Side-chain swaps in a minibinder against a DnaD domain-containing protein

The target was a DnaD domain-containing protein from Erysipelotrichales.

Target sequence: MICYHKEDVEDLRKHEGQYYMPNALFDTMQYKLIRLEVKWAYVACLNVLLQGPSYDKEGRAFIKDDHPQVIEILKDLAHKKVDQEKIAGYLLEMEDNGLIERVGRDIYLKKICNVF

Starting binder sequence: SPPVTAKEFVRGFINYESPEGARDLAAFMGQYGDPLVIPKYVFKELWRLVKAESPSEEAIDRMAEELEEALNQ

Structure prediction before any mutation:
């Protein structure tokens, strides 16, 4: 699993208070067919990860699927009227498109890169 | 190549679901760095504009102005 580790988070947090939009998410064929709303959800979750990550035994950064900030951000994306089904839909679609991996209730964000 | 205007960048997001829009967006992002780094409030307001379906020219102009200020600081 190619995900953010502690050292990656520490490097990225040097720009605290801002959202990171990886260019490859928007400019490569690997990610081209993913709905913009889902890409936006990934970017929002990345911000949450960088602000308050948890770490597993291997140093992999993750966030819980019920993290208050994850729920808050996904509600902002969804529209005025948001229910748990819509939030779950974002997580499922991100997972189906390879943007995240879920292990139980732990969400691991996949690194966005120019793959060969 | 000529500098990317903030207005063109905003329109890239609005037109993203078209192949042309997605390509235009990607072409413009590289001028501001990788990853593109923007303030939280700009990120949220840009999304609200994108979801508006038919945003007014005034709303696009205001968003572009805020974005340009944030990116050229």
């Amino acid at each position: 699993m190619i995900c953010y580790h502690k050292e990656d988070v520490e490097d990225l947090r040097k720009h605290e208070g801002q959202y990171y939009m990886p260019n490859a998410l928007f400019d490569t064929m690997q990610y081209k067919l993913i709905r913009l709303e889902v890409k936006w959800a990934y970017v929002a979750c990345l911000n949450v990860l960088l602000q308050g990550p948890s770490y597993d035994k291997e140093g992999r950064a993750f966030i819980k699927d019920d993290h208050p900030q994850v729920i808050e951000i996904l509600k902002d994306l969804a529209h005025k009227k948001v229910d748990q089904e819509k939030i779950a839909g974002y997580l499922l679609e991100m997972e189906d498109n390879g943007l995240i991996e879920r292990v139980g209730r732990d969400i691991y964000l996949k690194k966005i890169c120019n793959v060969f | 190549s000529p500098p990317v205007t903030a207005k063109e960048f905003v329109r890239g997001f609005i037109n993203y679901e078209s192949p042309e829009g997605a390509r235009d967006l990607a072409a413009f992002m590289g001028q501001y760095g990788d990853p593109l780094v923007i303030p939280k409030y700009v990120f949220k307001e840009l999304w609200r504009l994108v979801k508006a379906e038919s945003p007014s020219e005034e709303a696009i102009d205001r968003m572009a102005e805020e974005l340009e200020e944030a990116l050229n600081q």

Every structure and binding outcome here was predicted from a model of the interface, and none was measured.

With V37D and K40V together, the binder was predicted to hold the target far less firmly than did the template, meaning the best design so far and here the starting sequence. V37, on the binder's strand, had rested against target Q18 and Y20, and K40, in its third helix, against target Y19. The mutant could not be placed reliably on the target, so its contacts were unknown, and neither swap could be blamed alone. Both were dropped.

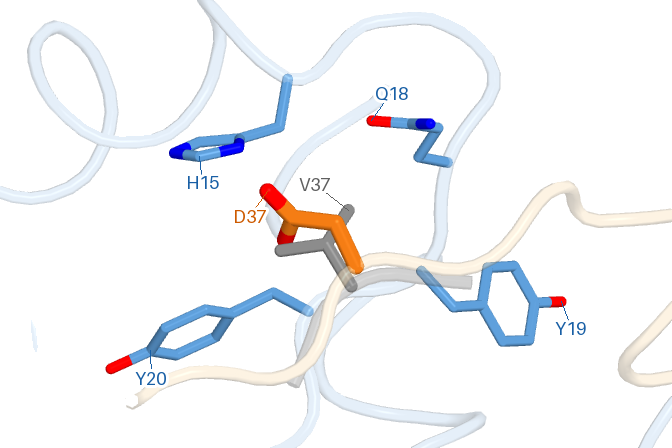
The binder's V37D swap near target H15, Q18, Y19 and Y20, with the old side chain gray, the new one orange and target residues blue. These views use one predicted model apiece and draw its polar contacts as dashes; a bond that most other predictions lack is treated as absent in the text.

Predicted affinity following K44R stayed close to that of the template, which was retained. The lysine, in the third helix, had lain against target D76 and formed a salt bridge with it. Arginine lost the close packing but preserved the positive charge and the bridge.

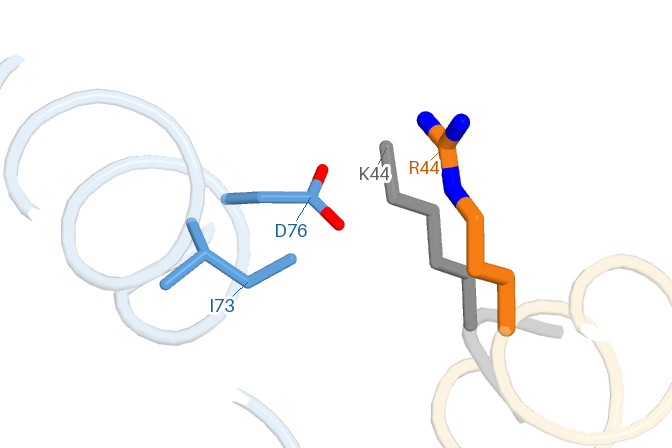
K44R beside target I73 and D76.

The K51Q mutant was modelled as binding about as strongly as the template and was set aside. Farther along the third helix, the lysine had leaned on target H79, whereas glutamine only grazed target L77. The histidine contact seemed to be worth little.

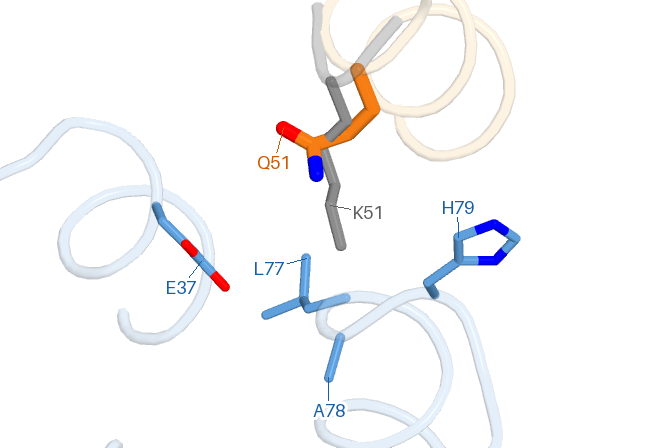
K51Q with target E37, L77, A78 and H79.

Set side by side, the W47G mutant and the template were predicted to bind about equally. The third-helix tryptophan had touched target L36, E37, W40 and L77 and hydrogen-bonded to the L77 backbone, while glycine scarcely reached W40. New contacts, from binder K40 to target G17 and from binder V50 to target L36, may have offset the loss of the large ring. The template kept its tryptophan.

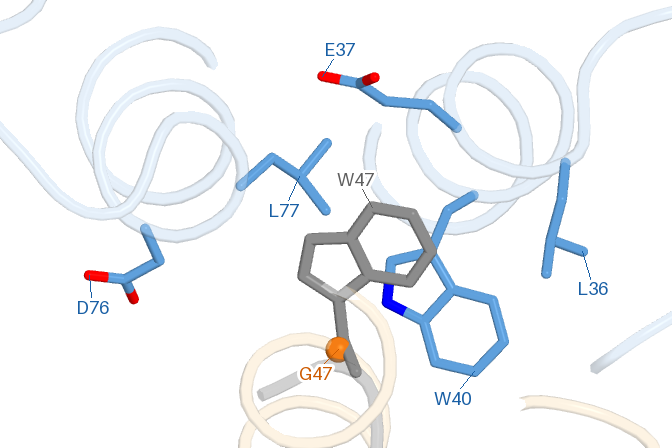
W47G among target L36, E37, W40, D76 and L77.

When L46E was introduced, the modelled complex was weaker, and the swap was rejected. This third-helix leucine had sat against target W40, which glutamate hardly touched. A carboxylate is costly to withdraw from water and probably made a poor substitute for hydrocarbon beside the indole ring.

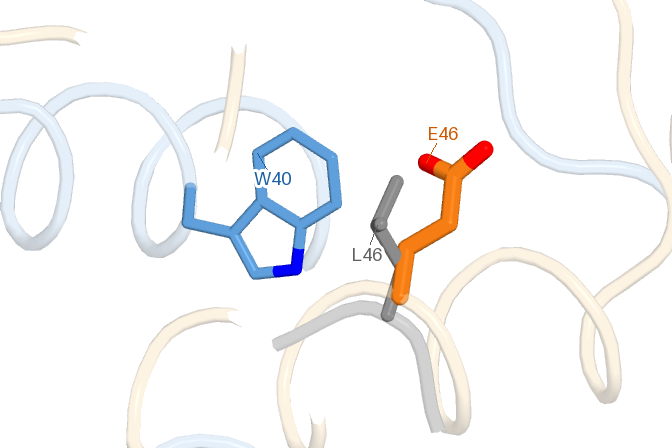
L46E next to target W40.

Against the target, P35A made for a better predicted binder, which became the template. Proline, at the start of the binder's strand, had contacted target Y20 and M21, and alanine kept only Y20. Next door, the hydrogen bond from binder D34 to the backbone of target N23 became one between the two backbones, while binder F13 lost its packing with target M21 and binder Y16 with target K39. Removing the proline ring may have freed the chain to pair more favorably.

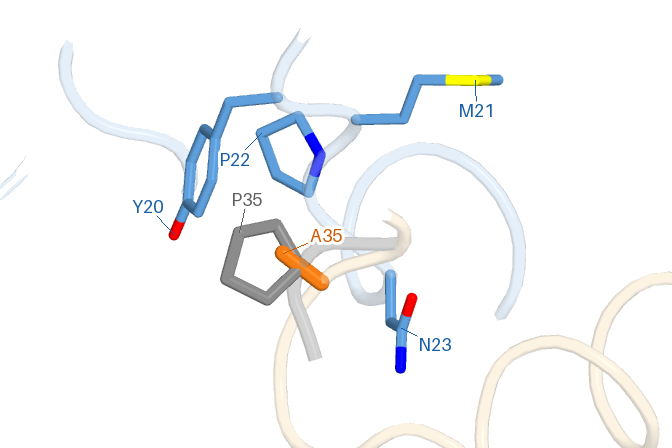
P35A with target Y20, M21, P22 and N23.

With L36V in its strand, the binder was expected to hold the target about as firmly as before, and leucine stayed. Valine preserved the backbone hydrogen bond with target M21 and added one from its backbone to target N23, but neither it nor binder M29 now nestled against M21. Gains and losses may have roughly cancelled.

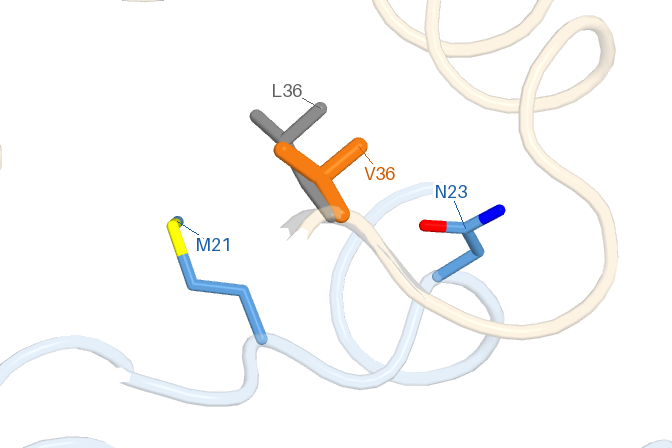
The binder's L36V swap beside target M21 and N23.

Computed affinity following L36Y, at the same binder position, fell far below the template's, and the mutant was discarded. Tyrosine retained both the backbone bond and the side-chain contact with target M21, and its backbone gained a hydrogen bond to target N23. These contacts did not explain the loss, although the ring may have been too bulky for a site that accepted leucine and valine.

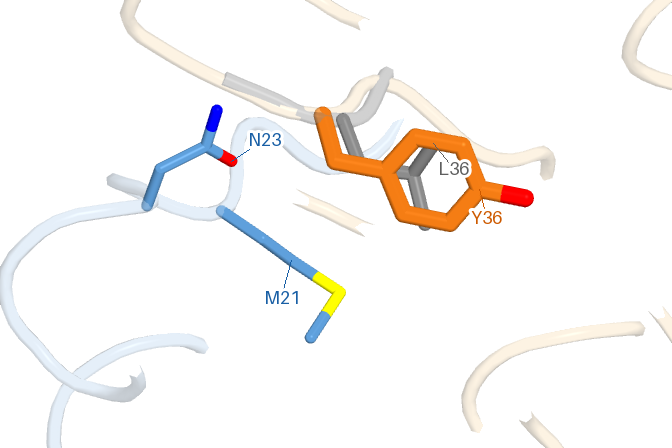
The binder's L36Y swap beside target M21 and N23.

The mutant carrying A26L and K40E was predicted to bind about as strongly as the template. In the second helix, leucine extended alanine's contact with target D27 to target F26. Glutamate lay against target Y19 as lysine had, and also hydrogen-bonded to it. The added contacts brought no net benefit, and neither swap was carried forward.

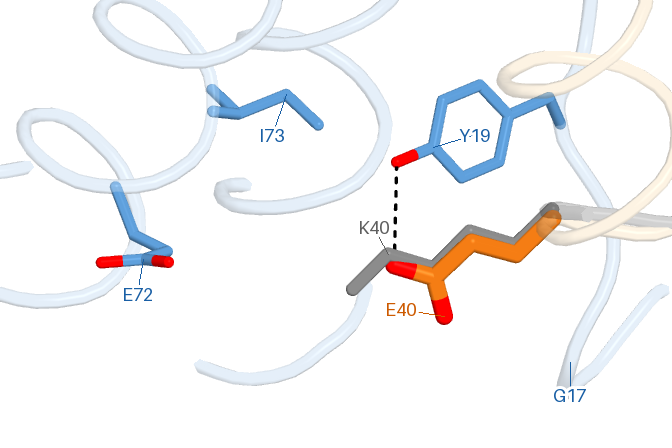
K40E with target G17, Y19, E72 and I73.

Compared with the template, the L46Y mutant bound more weakly in the prediction and was dropped. Tyrosine met target W40 just as leucine had, so the contacts alone gave no reason. Taken with the glutamate result, this suggested that the site preferred a compact, wholly nonpolar side chain.

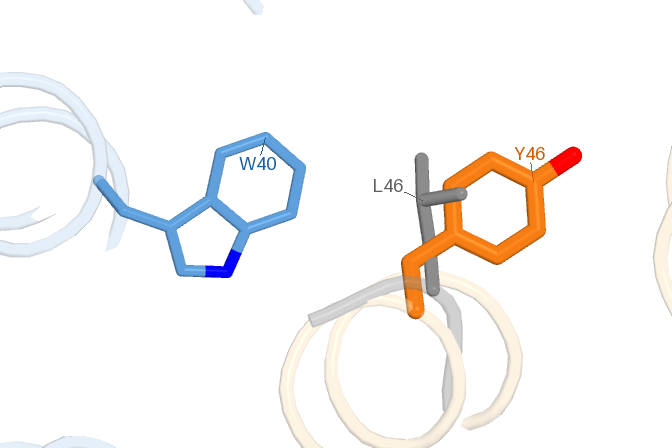
L46Y next to target W40.

When K51V was introduced, the predicted strength of the complex was little different, and the template stood. In this template, binder K51 formed a salt bridge with target E37, whereas valine found no lasting partner. Binder R48 gained a salt bridge with target D76, and the backbone of binder L36 a hydrogen bond to target N23, which may have compensated.

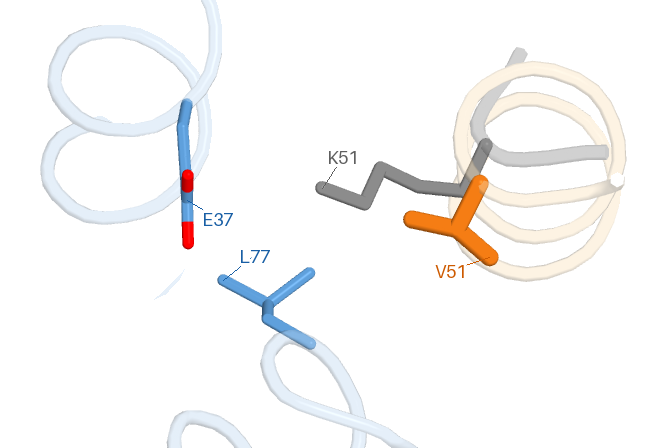
K51V with target E37 and L77.

L46R made for a far worse binder by prediction and was rejected. Leucine had lain against target W40, but the mutant settled into no dependable arrangement from which to read new contacts. Since either charge had now fared badly here, the likely requirement was hydrophobic fit against the tryptophan.

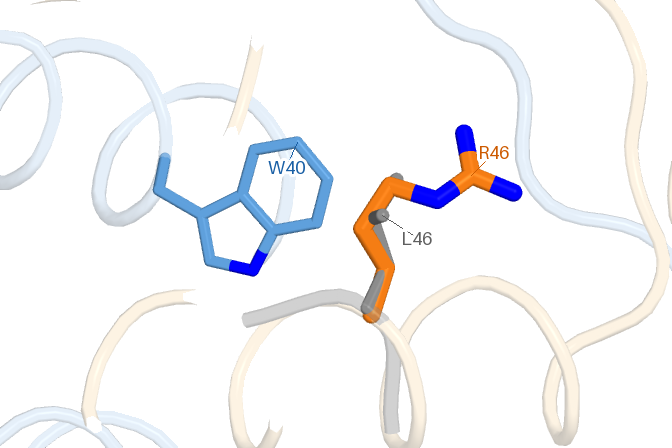
L46R next to target W40.

With K40R, the modelled binder held the target about as firmly as the template, which kept its lysine. Arginine maintained the contact with target Y19 and added a hydrogen bond to it, and binder F13 regained target M21. A new hydrogen bond often just replaces one to water, which may be why little changed.

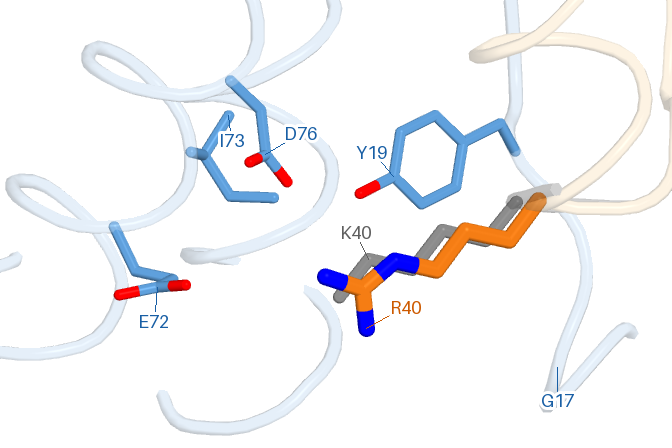
K40R among target G17, Y19, E72, I73 and D76.

Expected affinity following K51R was essentially maintained, and the swap was not adopted. Arginine gave up lysine's salt bridge with target E37, instead hydrogen-bonding to the backbone of target D76 and A78 and lying along A78 and H79. This binder position seemed able to change partners at little cost.

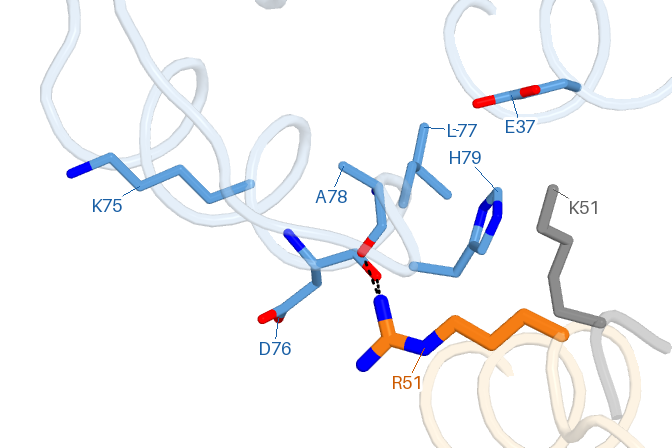
K51R with target E37, K75, D76, L77, A78 and H79.

The F13L mutant was predicted to bind far more strongly than the template and took its place, with P35A retained. In the first helix, phenylalanine had touched target F26, L36 and W40, of which leucine kept L36 and W40. No new contact accounted for so large a gain. A smaller, more flexible side chain may simply have fitted this hydrophobic patch with less strain than a rigid ring.

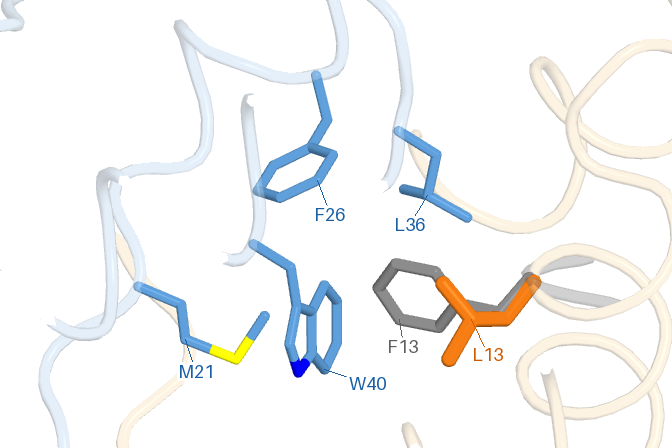
F13L among target M21, F26, L36 and W40.

The K44L mutant and the new template came out about level in predicted binding, so the template remained. Lysine had contacted target I73 and D76, forming a salt bridge with the latter, and leucine kept only I73. Either the bridge contributed little or the nonpolar pairing with isoleucine made up for it.

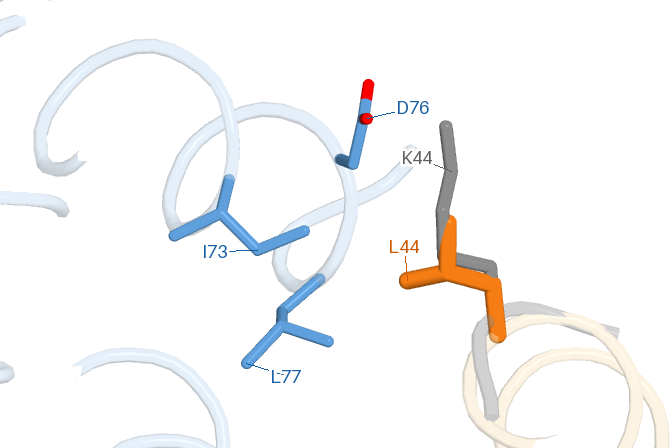
K44L beside target I73, D76 and L77.

When L25V and K44L were introduced together, the modelled complex was tighter, and both swaps entered the template. Valine, in the second helix, touched target F26 as leucine had, while binder L44 again kept target I73 and gave up D76. Because K44L alone had made little difference, the gain pointed to L25V, either by itself or in concert with it. Its unchanged partner left the cause unclear, though the shorter side chain may have sat more comfortably against the ring.

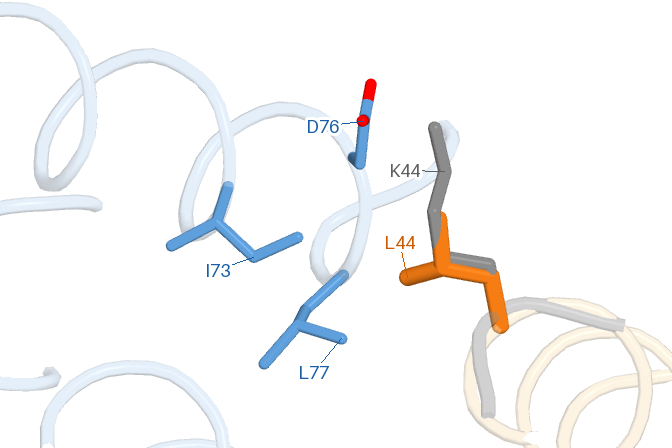
K44L, from the double mutant with L25V, beside target I73, D76 and L77.

V37G made for a binder of essentially unchanged predicted strength and was not kept. The strand valine had rested on target Q18, whereas glycine merely brushed target Q18 and Y19, and binder R48 picked up a contact with target H79. The valine side chain appeared dispensable in this template.

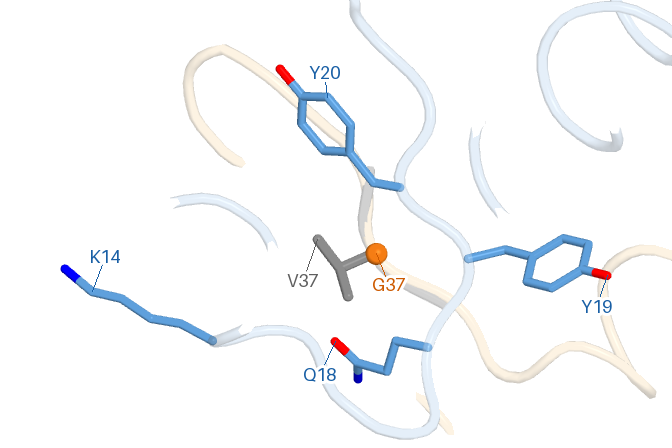
V37G with target K14, Q18, Y19 and Y20.

With K51Q, now made in the later template, the binder was again predicted to hold the target about as firmly. Glutamine lost lysine's salt bridge with target E37 and its close contact with target H79, only skimming L77 and H79. This reinforced the view that the position mattered little, and lysine stayed.

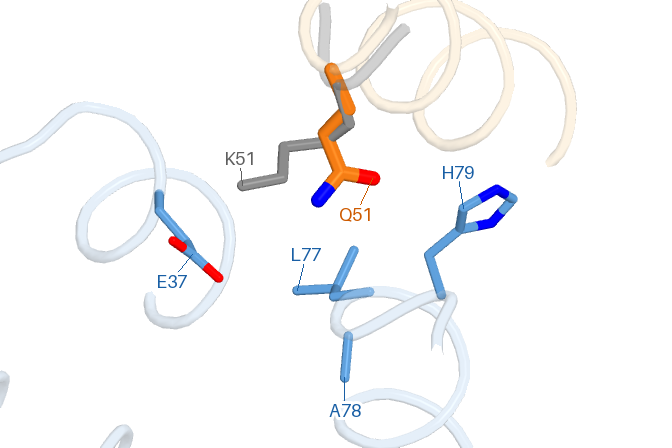
K51Q with target E37, L77, A78 and H79.

The best design overall carried F13L, L25V, P35A and K44L. It was predicted to bind far more strongly than the starting binder, and its interface was modelled with confidence.

Final binder sequence: SPPVTAKEFVRGLINYESPEGARDVAAFMGQYGDALVIPKYVFLELWRLVKAESPSEEAIDRMAEELEEALNQ

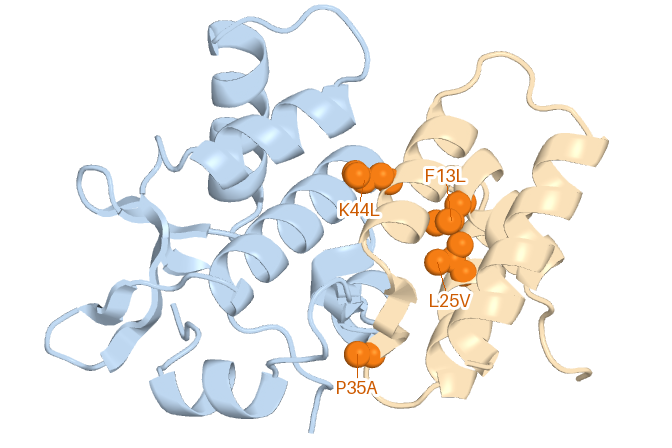
The whole final complex, with the target pale blue, the binder pale orange and the side chains that differ from the start as orange spheres.

The predictions favored a binder that paired a strand with the target's own and laid hydrophobic side chains over the surface beside it. Binder D34, L36 and I38 made backbone hydrogen bonds with target N23, M21 and Y19, respectively. Along this stretch of the binder, alanine was preferred to proline at position 35, and leucine or valine was much preferred to tyrosine at 36.

On the binder's helices, the predictions favored aliphatic residues of modest size: leucine at 13 against target L36 and W40, leucine at 46 against target W40, and valine at 25, tested only alongside L44, against target F26. Binder M29 and F43 also made broad contacts but were never varied. Binder position 51 tolerated varied chemistry, single swaps at 37, 40 and 44 changed little, and even W47 could be removed at little predicted cost. The changes to avoid were a charge or a tyrosine at binder position 46, a tyrosine at 36, and the combination of V37D with K40V.